Target, a YCII-related domain-containing protein from Pseudomonas sp.: MVALFCIFGHDLLDGKSSERRAAARIKHFERLKASVESGQVLFAGSTLSGDGVMKVSVIVGDFVDQASVEAWVQAEPYVANGAWAKVEISPMFVAVNDSKITPAWLKSINNFLGTVRD

Starting antibody Fv: VH: EVQLLESGGGVVQPGGSLRLSCAASGFTISYYVMNWVRQAPGRGLEWVSAIGRNPGIIYYADSVKGRFTISRDNSKNTLYLQMNSLRAEDTAVYYCAKDNLIKSPYPSEENENYWGQGTLVTVSS VL: DIVMTQSPLSLPVTPGEPASISCRSSQSLVLDTGVNDLDWYLQKPGQSPQLLIYLASNRASGVPDRFSGSGSGTDFTLKISRVEAEDVGVYYCMQDLKYPYTFGQGTRLEIK

Backbone model:
Amino acid sequence: MVALFCIFGHDLLDGKSSERRAAARIKHFERLKASVESGQVLFAGSTLSGDGVMKVSVIVGDFVDQASVEAWVQAEPYVANGAWAKVEISPMFVAVNDSKITPAWLKSINNFLGTVRD
Amino acid sequence: EVQLLESGGGVVQPGGSLRLSCAASGFTISYYVMNWVRQAPGRGLEWVSAIGRNPGIIYYADSVKGRFTISRDNSKNTLYLQMNSLRAEDTAVYYCAKDNLIKSPYPSEENENYWGQGTLVTVSS
Amino acid sequence: DIVMTQSPLSLPVTPGEPASISCRSSQSLVLDTGVNDLDWYLQKPGQSPQLLIYLASNRASGVPDRFSGSGSGTDFTLKISRVEAEDVGVYYCMQDLKYPYTFGQGTRLEIK
């Protein structure tokens, strides 16, 4: 049973995280670009605070296991320079990808319909 | 096997200085936030200081600000605490601790928060 | 500073019976994702503290499933479903949401 992983980067709450993001922005971009090109990262973005400042980074990627996700996060420039204070990793079920219902969700719905009618 | 081995504790007079060391093995400290936490005899735990992977990110408890200096030497895989102007209330066992910024849904023995055995600092008047 | 308050401070328990330890924080420990920055530690006699629970509810490596953590916001609970002799020690909750990191006063668990 293969699931994608969701990675949350929580900014350090000392008022300097935007500055640290700016300092590592090129390294972060280059690394993420490579991960997108290899097919490892499927989605990335950030939540915004009320004043439009990035707050929690969200990355969804395809990793073989938790150890590989942890290794990938260890190499992250935003972790190294302290833009992110904490990183939270969760396995993720993806229901919709690229504006399409995934085969996994259709299977889950079909299995449910089988149990209801039986 | 993850190990943290504190050293440099001892008996010192008020106003004296000590330098604590924490040698790490089984992991590379450069990937972790490193902490000092202390425990006075018969008392609870008190966080003392932290130093980030970015060594410019440093925090101290108010009780030690201006007297204690945390540092790390990643090439020696070692954390330090320079303690100056020691007071009787600084008497405690001092623990070195690694703090994993990465929180995973399943435990990872290598990457979990881990504390050393501690080193005793006694400040006697 | 975030103040962490534990109760009870002393907890005598009959072997095989459940135990429950409460921890209250002076400020919410919830992150934007809904998880809580609350750890539980056990300090066995003569030993350094060991991580039991992280993010309020996740067991650390080698921690038996008789230990469970729960709670959200400001109120947290550590439960032991069946206390064993090796569970003796002092239990601490700790917040690592904001510096300075702070601990509860500790709960001493003893066998009756």
């Amino acid at each position: 049973m293969v699931a994608l992983f969701c990675i949350f980067g929580h900014d350090l709450l000392d008022g300097k995280s935007s500055e640290r993001r700016a300092a590592a922005r090129i390294k972060h971009f280059e690394r993420l670009k490579a991960s997108v090109e290899s097919g490892q990262v499927l989605f990335a973005g950030s939540t915004l605070s009320g004043d439009g400042v990035m707050k929690v980074s969200v990355i969804v990627g395809d990793f073989v296991d938790q150890a590989s996700v942890e290794a990938w996060v260890q190499a992250e420039p935003y972790v190294a320079n302290g833009a992110w204070a904490k990183v939270e990793i969760s396995p993720m079920f993806v229901a919709v990808n690229d504006s399409k219902i995934t085969p996994a969700w259709l299977k889950s719905i079909n299995n449910f319909l089988g149990t209801v009618r039986d | 096997e993850v190990q943290l081995l504190e050293s440099g504790g001892g008996v010192v007079q008020p106003g004296g200085s000590l330098r604590l060391s924490c040698a790490a093995s089984g992991f590379t400290i450069s990937y972790y936030v490193m902490n000092w936490v202390r425990q006075a005899p018969g008392r609870g735990l008190e966080w003392v200081s932290a130093i980030g992977r970015n060594p410019g990110i440093i925090y101290y408890a108010d009780s030690v600000k201006g007297r204690f200096t945390i540092s790390r030497d990643n090439s020696k895989n070692t954390l330090y605490l320079q303690m100056n102007s020691l007071r009787a209330e600084d008497t405690a066992v001092y623990y070195c601790a690694k703090d994993n910024l990465i929180k995973s849904p399943y435990p990872s023995e290598e990457n979990e928060n881990y504390w050393g055995q501690g080193t005793l600092v006694t400040v006697s008047s | 500073d975030i103040v962490m308050t534990q109760s009870p401070l002393s907890l005598p328990v009959t072997p095989g019976e459940p135990a429950s330890i409460s921890c209250r924080s002076s400020q919410s420990l919830v992150l934007d994702t809904g998880v809580n920055d609350l750890d539980w530690y056990l300090q066995k006699p003569g030993q350094s503290p060991q991580l039991l629970i992280y993010l309020a509810s996740n067991r650390a490596s080698g921690v038996p499933d008789r230990f469970s953590g729960s709670g959200s916001g400001t109120d947290f609970t550590l439960k032991i479903s069946r206390v064993e002799a090796e569970d003796v020690g002092v239990y601490y909750c700790m917040q690592d949401l904001k510096y300075p990191y702070t601990f509860g006063q500790g709960t001493r668990l003893e066998i009756k």

The site spans a target strand from Ala85 to Ile89, helical residues from Gln66 to Asn81, and patches around His10 and Lys55. Heavy- and light-chain residues carry H: and L: and are numbered sequentially along each chain; unprefixed residues are the target's. All structures and binding outcomes here are computed, not measured. The starting design is the first baseline.

## Candidate 1

In H:R53G+H:K103R, the original H:Arg53 hydrogen-bonds to Gln74 and rests against Val79 and Ala80, while H:Lys103 pairs its backbone with Val87 and Ile89. The candidate is predicted to bind worse. H:Arg103 keeps the pairing and reaches Lys86, but H:Gly53 only grazes the target, and neighboring H:Asn54 lets go of Asn81. Losing the arginine's anchorage is the likelier cause.

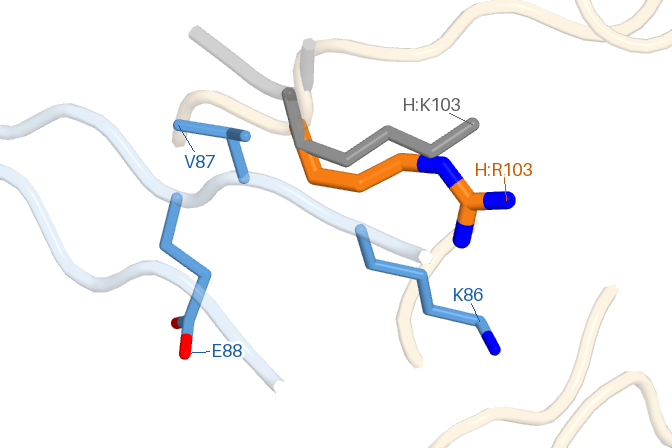
H:K103R beside Lys86, Val87 and Glu88, with the old side chain gray, the new one orange and target residues blue. Throughout, dashed lines are the polar contacts of just the one model drawn; some don't hold up in repeat predictions, and the text doesn't count them.

## Candidate 2

H:L101F+L:L31G+L:D32E alters a leucine on Ala85, a leucine on His10 and an aspartate salt-bridged to Lys55. The result is a poorer predicted binder. L:Glu32 preserves the bridge, H:Phe101 shifts to Val79, and L:Gly31 makes no lasting contact. Either the lost cover over His10 or the bulkier ring could be responsible.

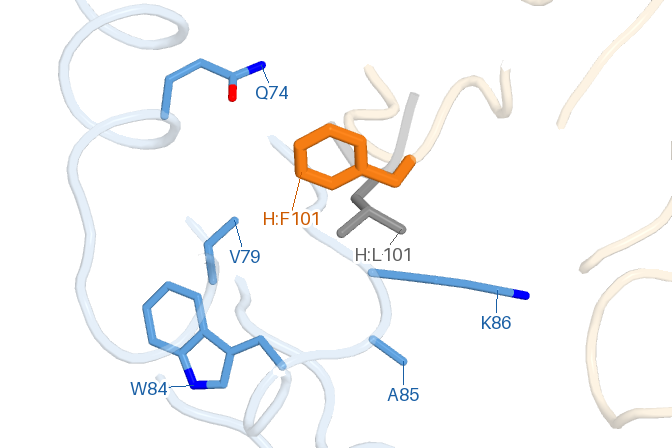
H:L101F among Gln74, Val79, Trp84, Ala85 and Lys86.

## Candidate 3

Before H:Y106E+H:N111Y+L:V35K, H:Tyr106 lies against Gln66 and bonds to it through its backbone, H:Asn111 hydrogen-bonds to Glu70, and L:Val35 touches Glu88. This combination is predicted to bind worse. H:Glu106 hardly reaches the helix, H:Tyr111 leans on Glu70 and Gln74 without a hydrogen bond, and L:Lys35 meets Glu88 without a salt bridge. A looser grip on the helix may explain it.

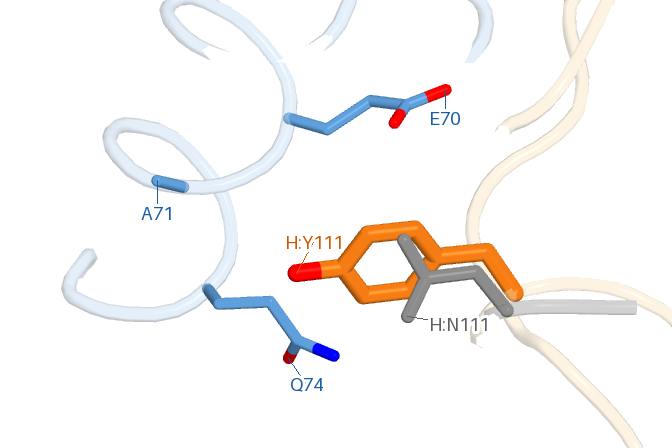
H:N111Y near Glu70, Ala71 and Gln74.

## Candidate 4

H:Y106K+L:T33V replaces the same tyrosine at Gln66, plus a threonine that touches Phe8 and His10 and hydrogen-bonds to Glu88. The pair is predicted to bind worse than the baseline. H:Lys106 merely brushes the helix, and L:Val33, similar in shape to threonine but lacking its hydroxyl, retains only Phe8. Neither charge at H:106 reproduces the tyrosine's contacts, though the missing hydroxyl may matter as much.

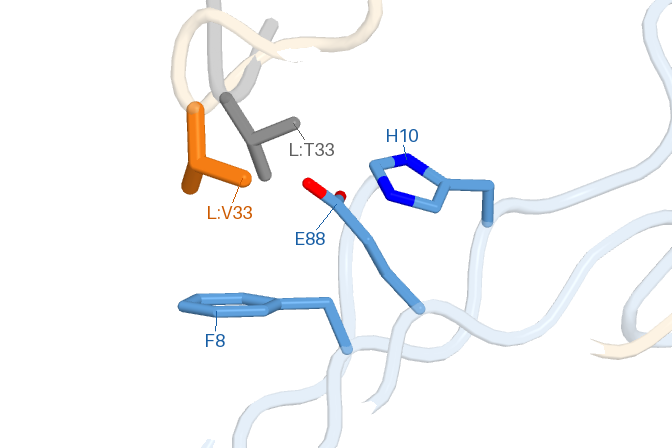
L:T33V facing Phe8, His10 and Glu88.

## Candidate 5

H:I57H+H:Y59L+H:N111A changes an isoleucine nestled against Leu12, Arg20 and Gly82, a tyrosine hydrogen-bonded to Asp14, and the asparagine at Glu70. The candidate is predicted to bind far worse. No reliable bound arrangement emerges, so there are no new contacts to interpret. Disturbing nonpolar packing and hydrogen bonds together may simply be too much.

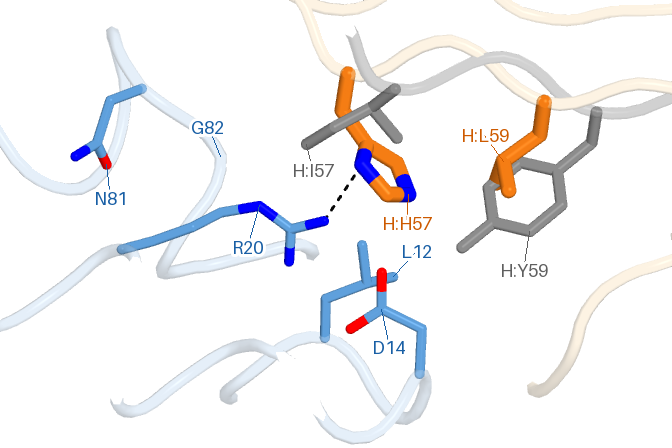
H:I57H+H:Y59L near Leu12, Asp14, Arg20, Asn81 and Gly82.

## Candidate 6

H:I57T+H:L101F revisits the isoleucine on Leu12 and Arg20 and the leucine on Ala85. This is a much poorer predicted binder. H:Thr57 scarcely touches Arg20 and Asn81, while H:Phe101 spreads over Gln74, Val79 and Val87. Both candidates with a more polar H:57 fare very badly, suggesting that the patch needs a hydrophobic partner, although the phenylalanine may share the blame.

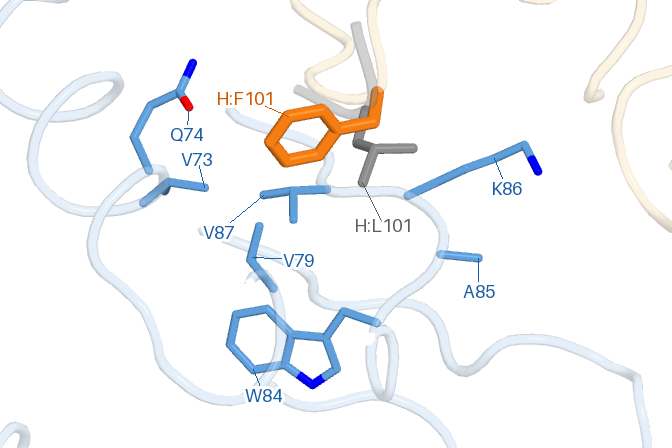
H:L101F beside Gln74, Val79, Ala85 and Val87.

## Candidate 7

H:Y59A+H:S108N removes the tyrosine bonded to Asp14 and enlarges a serine at the fringe of Gln66 and Glu70. Predicted binding is about the same. H:Ala59 loses steady contact, while H:Asn108 hydrogen-bonds to Glu70. Either the Asp14 bond is worth little or the new bond compensates.

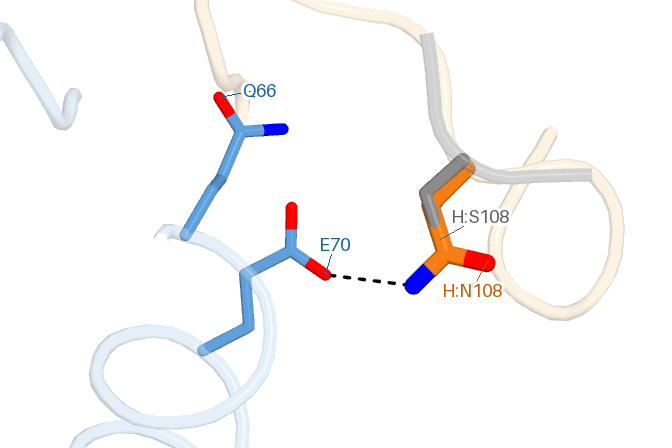
H:S108N near Gln66 and Glu70.

## Candidate 8

H:Y59F+L:D32E takes away the hydroxyl bonded to Asp14 and lengthens the acid that meets Lys55 and Val56. Again, predicted binding is essentially unchanged. H:Phe59 still rests on Asp14, and L:Glu32 keeps its salt bridge and packing. The hydroxyl looks dispensable, and Lys55 seems to accept either acid, which points to the other edits in candidate 2.

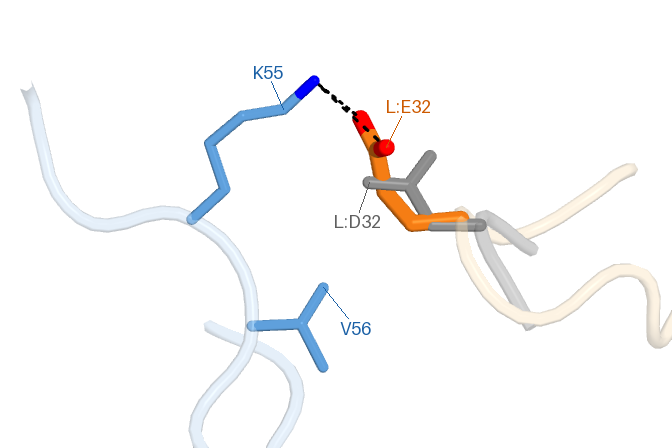
L:D32E against Lys55 and Val56.

## Candidate 9

H:G52L+H:G56D+H:L101V replaces two CDR-H2 glycines that have no steady target contact, and shortens the leucine that touches Ala85 and pairs its backbone with Val87. The candidate is predicted to bind better and becomes the baseline. H:Val101 keeps the leucine's contacts, H:Leu52 just grazes Leu12, and H:Asp56 stays clear. The contacts do not explain the gain. Valine favors strand geometry, and replacing glycines can stiffen a loop, but neither effect is isolated.

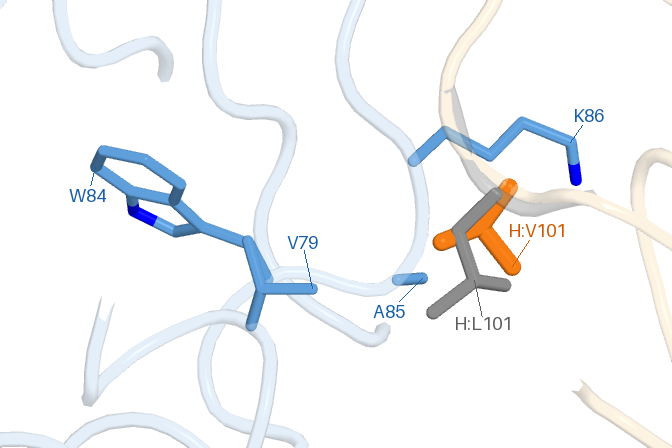
H:L101V beside Val79, Trp84, Ala85 and Lys86.

## Candidate 10

H:L52I+H:K103F+L:D37G edits the new leucine near Leu12, the lysine paired with the target strand, and an aspartate salt-bridged to Lys86. The design is predicted to bind far worse. H:Ile52 only skims Gly82, H:Phe103 keeps the backbone pairing and touches Lys86, and L:Gly37 makes no steady contact. H:Val101 also leaves Ala85. The surroundings of Lys86 may be disrupted, but no single edit can be blamed.

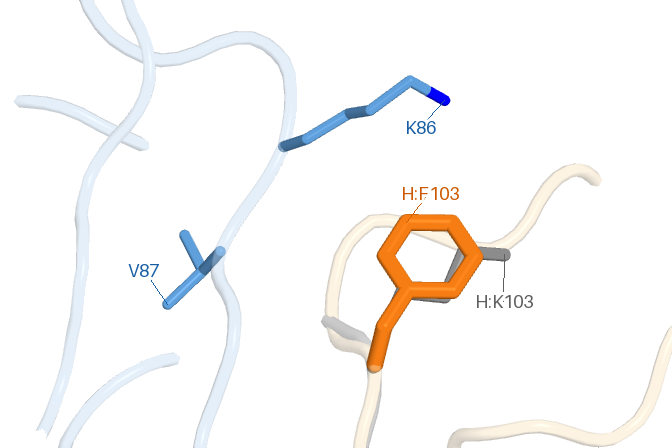
H:K103F next to Lys86 and Val87.

## Candidate 11

H:Y31H+H:I102P swaps a tyrosine now barely reaching Gln74 and an isoleucine seated against Val73, Gln74 and Ile89. A much poorer predicted binder results. H:His31 remains marginal. H:Pro102 touches Glu70, Val73, Val87 and Ile89, but adjacent H:Val101 loses its backbone pairing with Val87. Proline's constrained backbone probably distorts the strand.

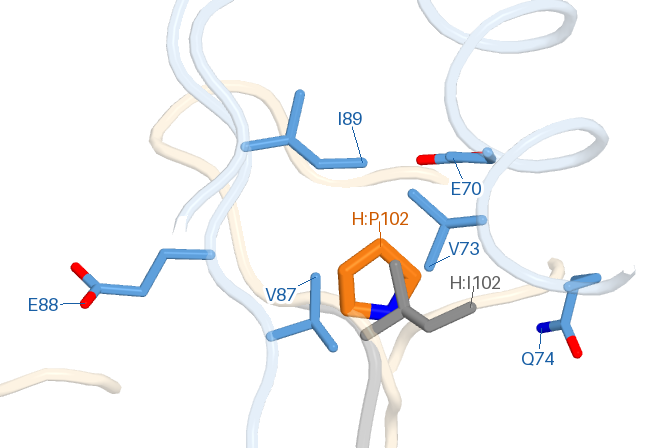
H:I102P among Glu70, Val73, Gln74, Val87 and Ile89.

## Candidate 12

H:R53F+H:N111F puts aromatic rings in place of the arginine bonded to Gln74's backbone and the asparagine bonded to Glu70. The candidate is predicted to bind worse. H:Phe53 still covers Val79 and Ala80, and H:Phe111 touches Glu70, but their hydrogen bonds vanish, as does that of H:Ser104 to Glu70. Packing alone seems a poor substitute on this polar helix face.

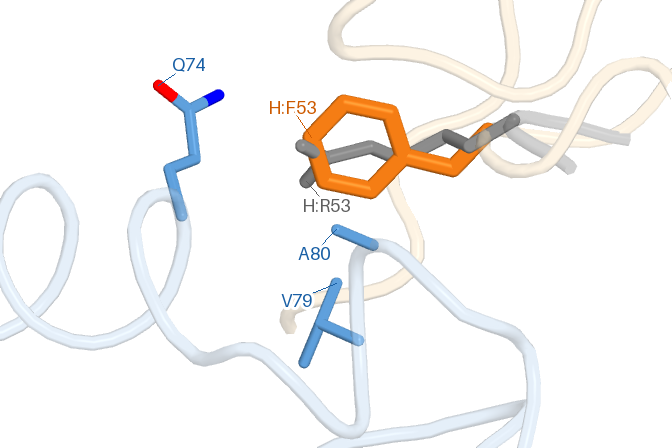
H:R53F near Gln74, Val79 and Ala80.

## Candidate 13

H:N100S+L:D37S shrinks a CDR-H3 asparagine with no steady target contact and neutralizes the aspartate bridged to Lys86. This is a better predicted binder, and both edits join the baseline. H:Ser100 stays off the target and L:Ser37 barely meets Lys86. However, L:Leu31 now touches that lysine, L:Asp96 forms a salt bridge with it, and H:Ser108 bonds to Glu70. The benefit may be indirect, through resettled loops. Losing the L:Asp37 bridge therefore seems insufficient to explain candidate 10.

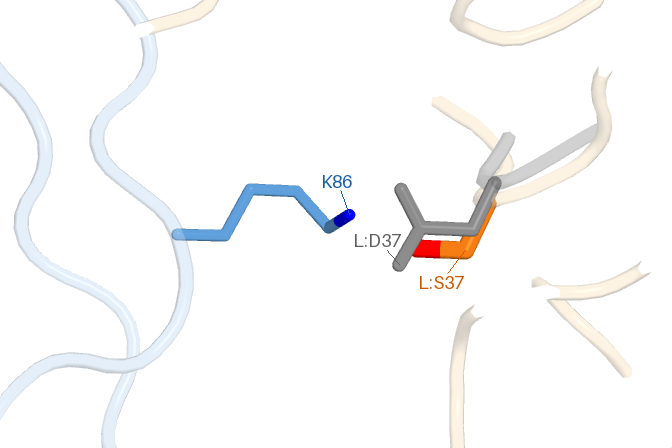
L:D37S beside Lys86.

## Candidate 14

H:R53N+H:N54M+L:L55E changes the arginine on Gln74 and Ala80, the asparagine bonded to Asn81's backbone, and a leucine at the edge of Lys86. Together they are predicted to bind far worse. H:Asn53 bonds to Val79's backbone instead, H:Met54 makes only glancing contact, and L:Glu55 lies close to the like-charged Glu88. Lost anchors and repulsion plausibly add up.

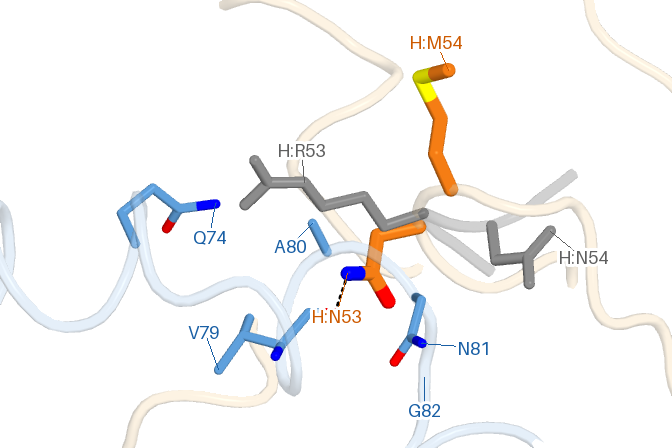
H:R53N+H:N54M near Gln74, Val79, Ala80, Asn81 and Gly82.

## The resulting design and its target

The best predicted binder is candidate 13, which carries H:G52L+H:G56D+H:N100S+H:L101V+L:D37S. It is predicted to bind better than the start, with moderate confidence in the modelled interface.

Its sequence: VH: EVQLLESGGGVVQPGGSLRLSCAASGFTISYYVMNWVRQAPGRGLEWVSAILRNPDIIYYADSVKGRFTISRDNSKNTLYLQMNSLRAEDTAVYYCAKDSVIKSPYPSEENENYWGQGTLVTVSS VL: DIVMTQSPLSLPVTPGEPASISCRSSQSLVLDTGVNSLDWYLQKPGQSPQLLIYLASNRASGVPDRFSGSGSGTDFTLKISRVEAEDVGVYYCMQDLKYPYTFGQGTRLEIK

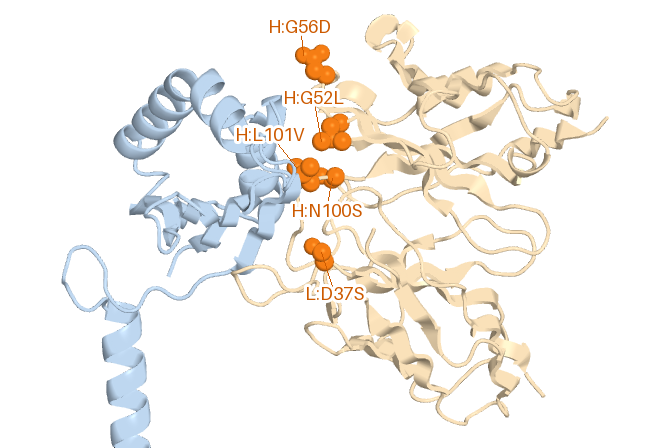
The whole final complex, with the target pale blue, the binder pale orange and side chains that differ from the start as orange spheres.

The predictions favor a CDR-H3 whose backbone pairs with Val87 and Ile89, with compact H:Val101 on Ala85, hydrophobic H:Ile102 against Val73 and Ile89, and lysine retained at H:103. Along the helix, they favor H:Tyr106 at Gln66 and small hydrogen-bond donors at H:104, H:108 and H:111 facing Glu70. In CDR-H2, the preferred residues are H:Arg53 and H:Asn54 for bonding to Gln74 and Asn81, and nonpolar H:Ile57 for Leu12 and Arg20; H:59 is more forgiving.

On the light chain, the favored arrangement places L:Leu31 on His10, an acid at L:32 by Lys55, the L:Thr33 hydroxyl at Glu88, and L:Asp96 at Lys86, leaving L:37 free to be serine.

The predictions argue against proline in the paired strand, phenylalanine at H:101, polar replacements at H:57, trading hydrogen bonds for aromatic bulk, and an acid near Glu88. Because every candidate combines edits, these preferences remain inferences.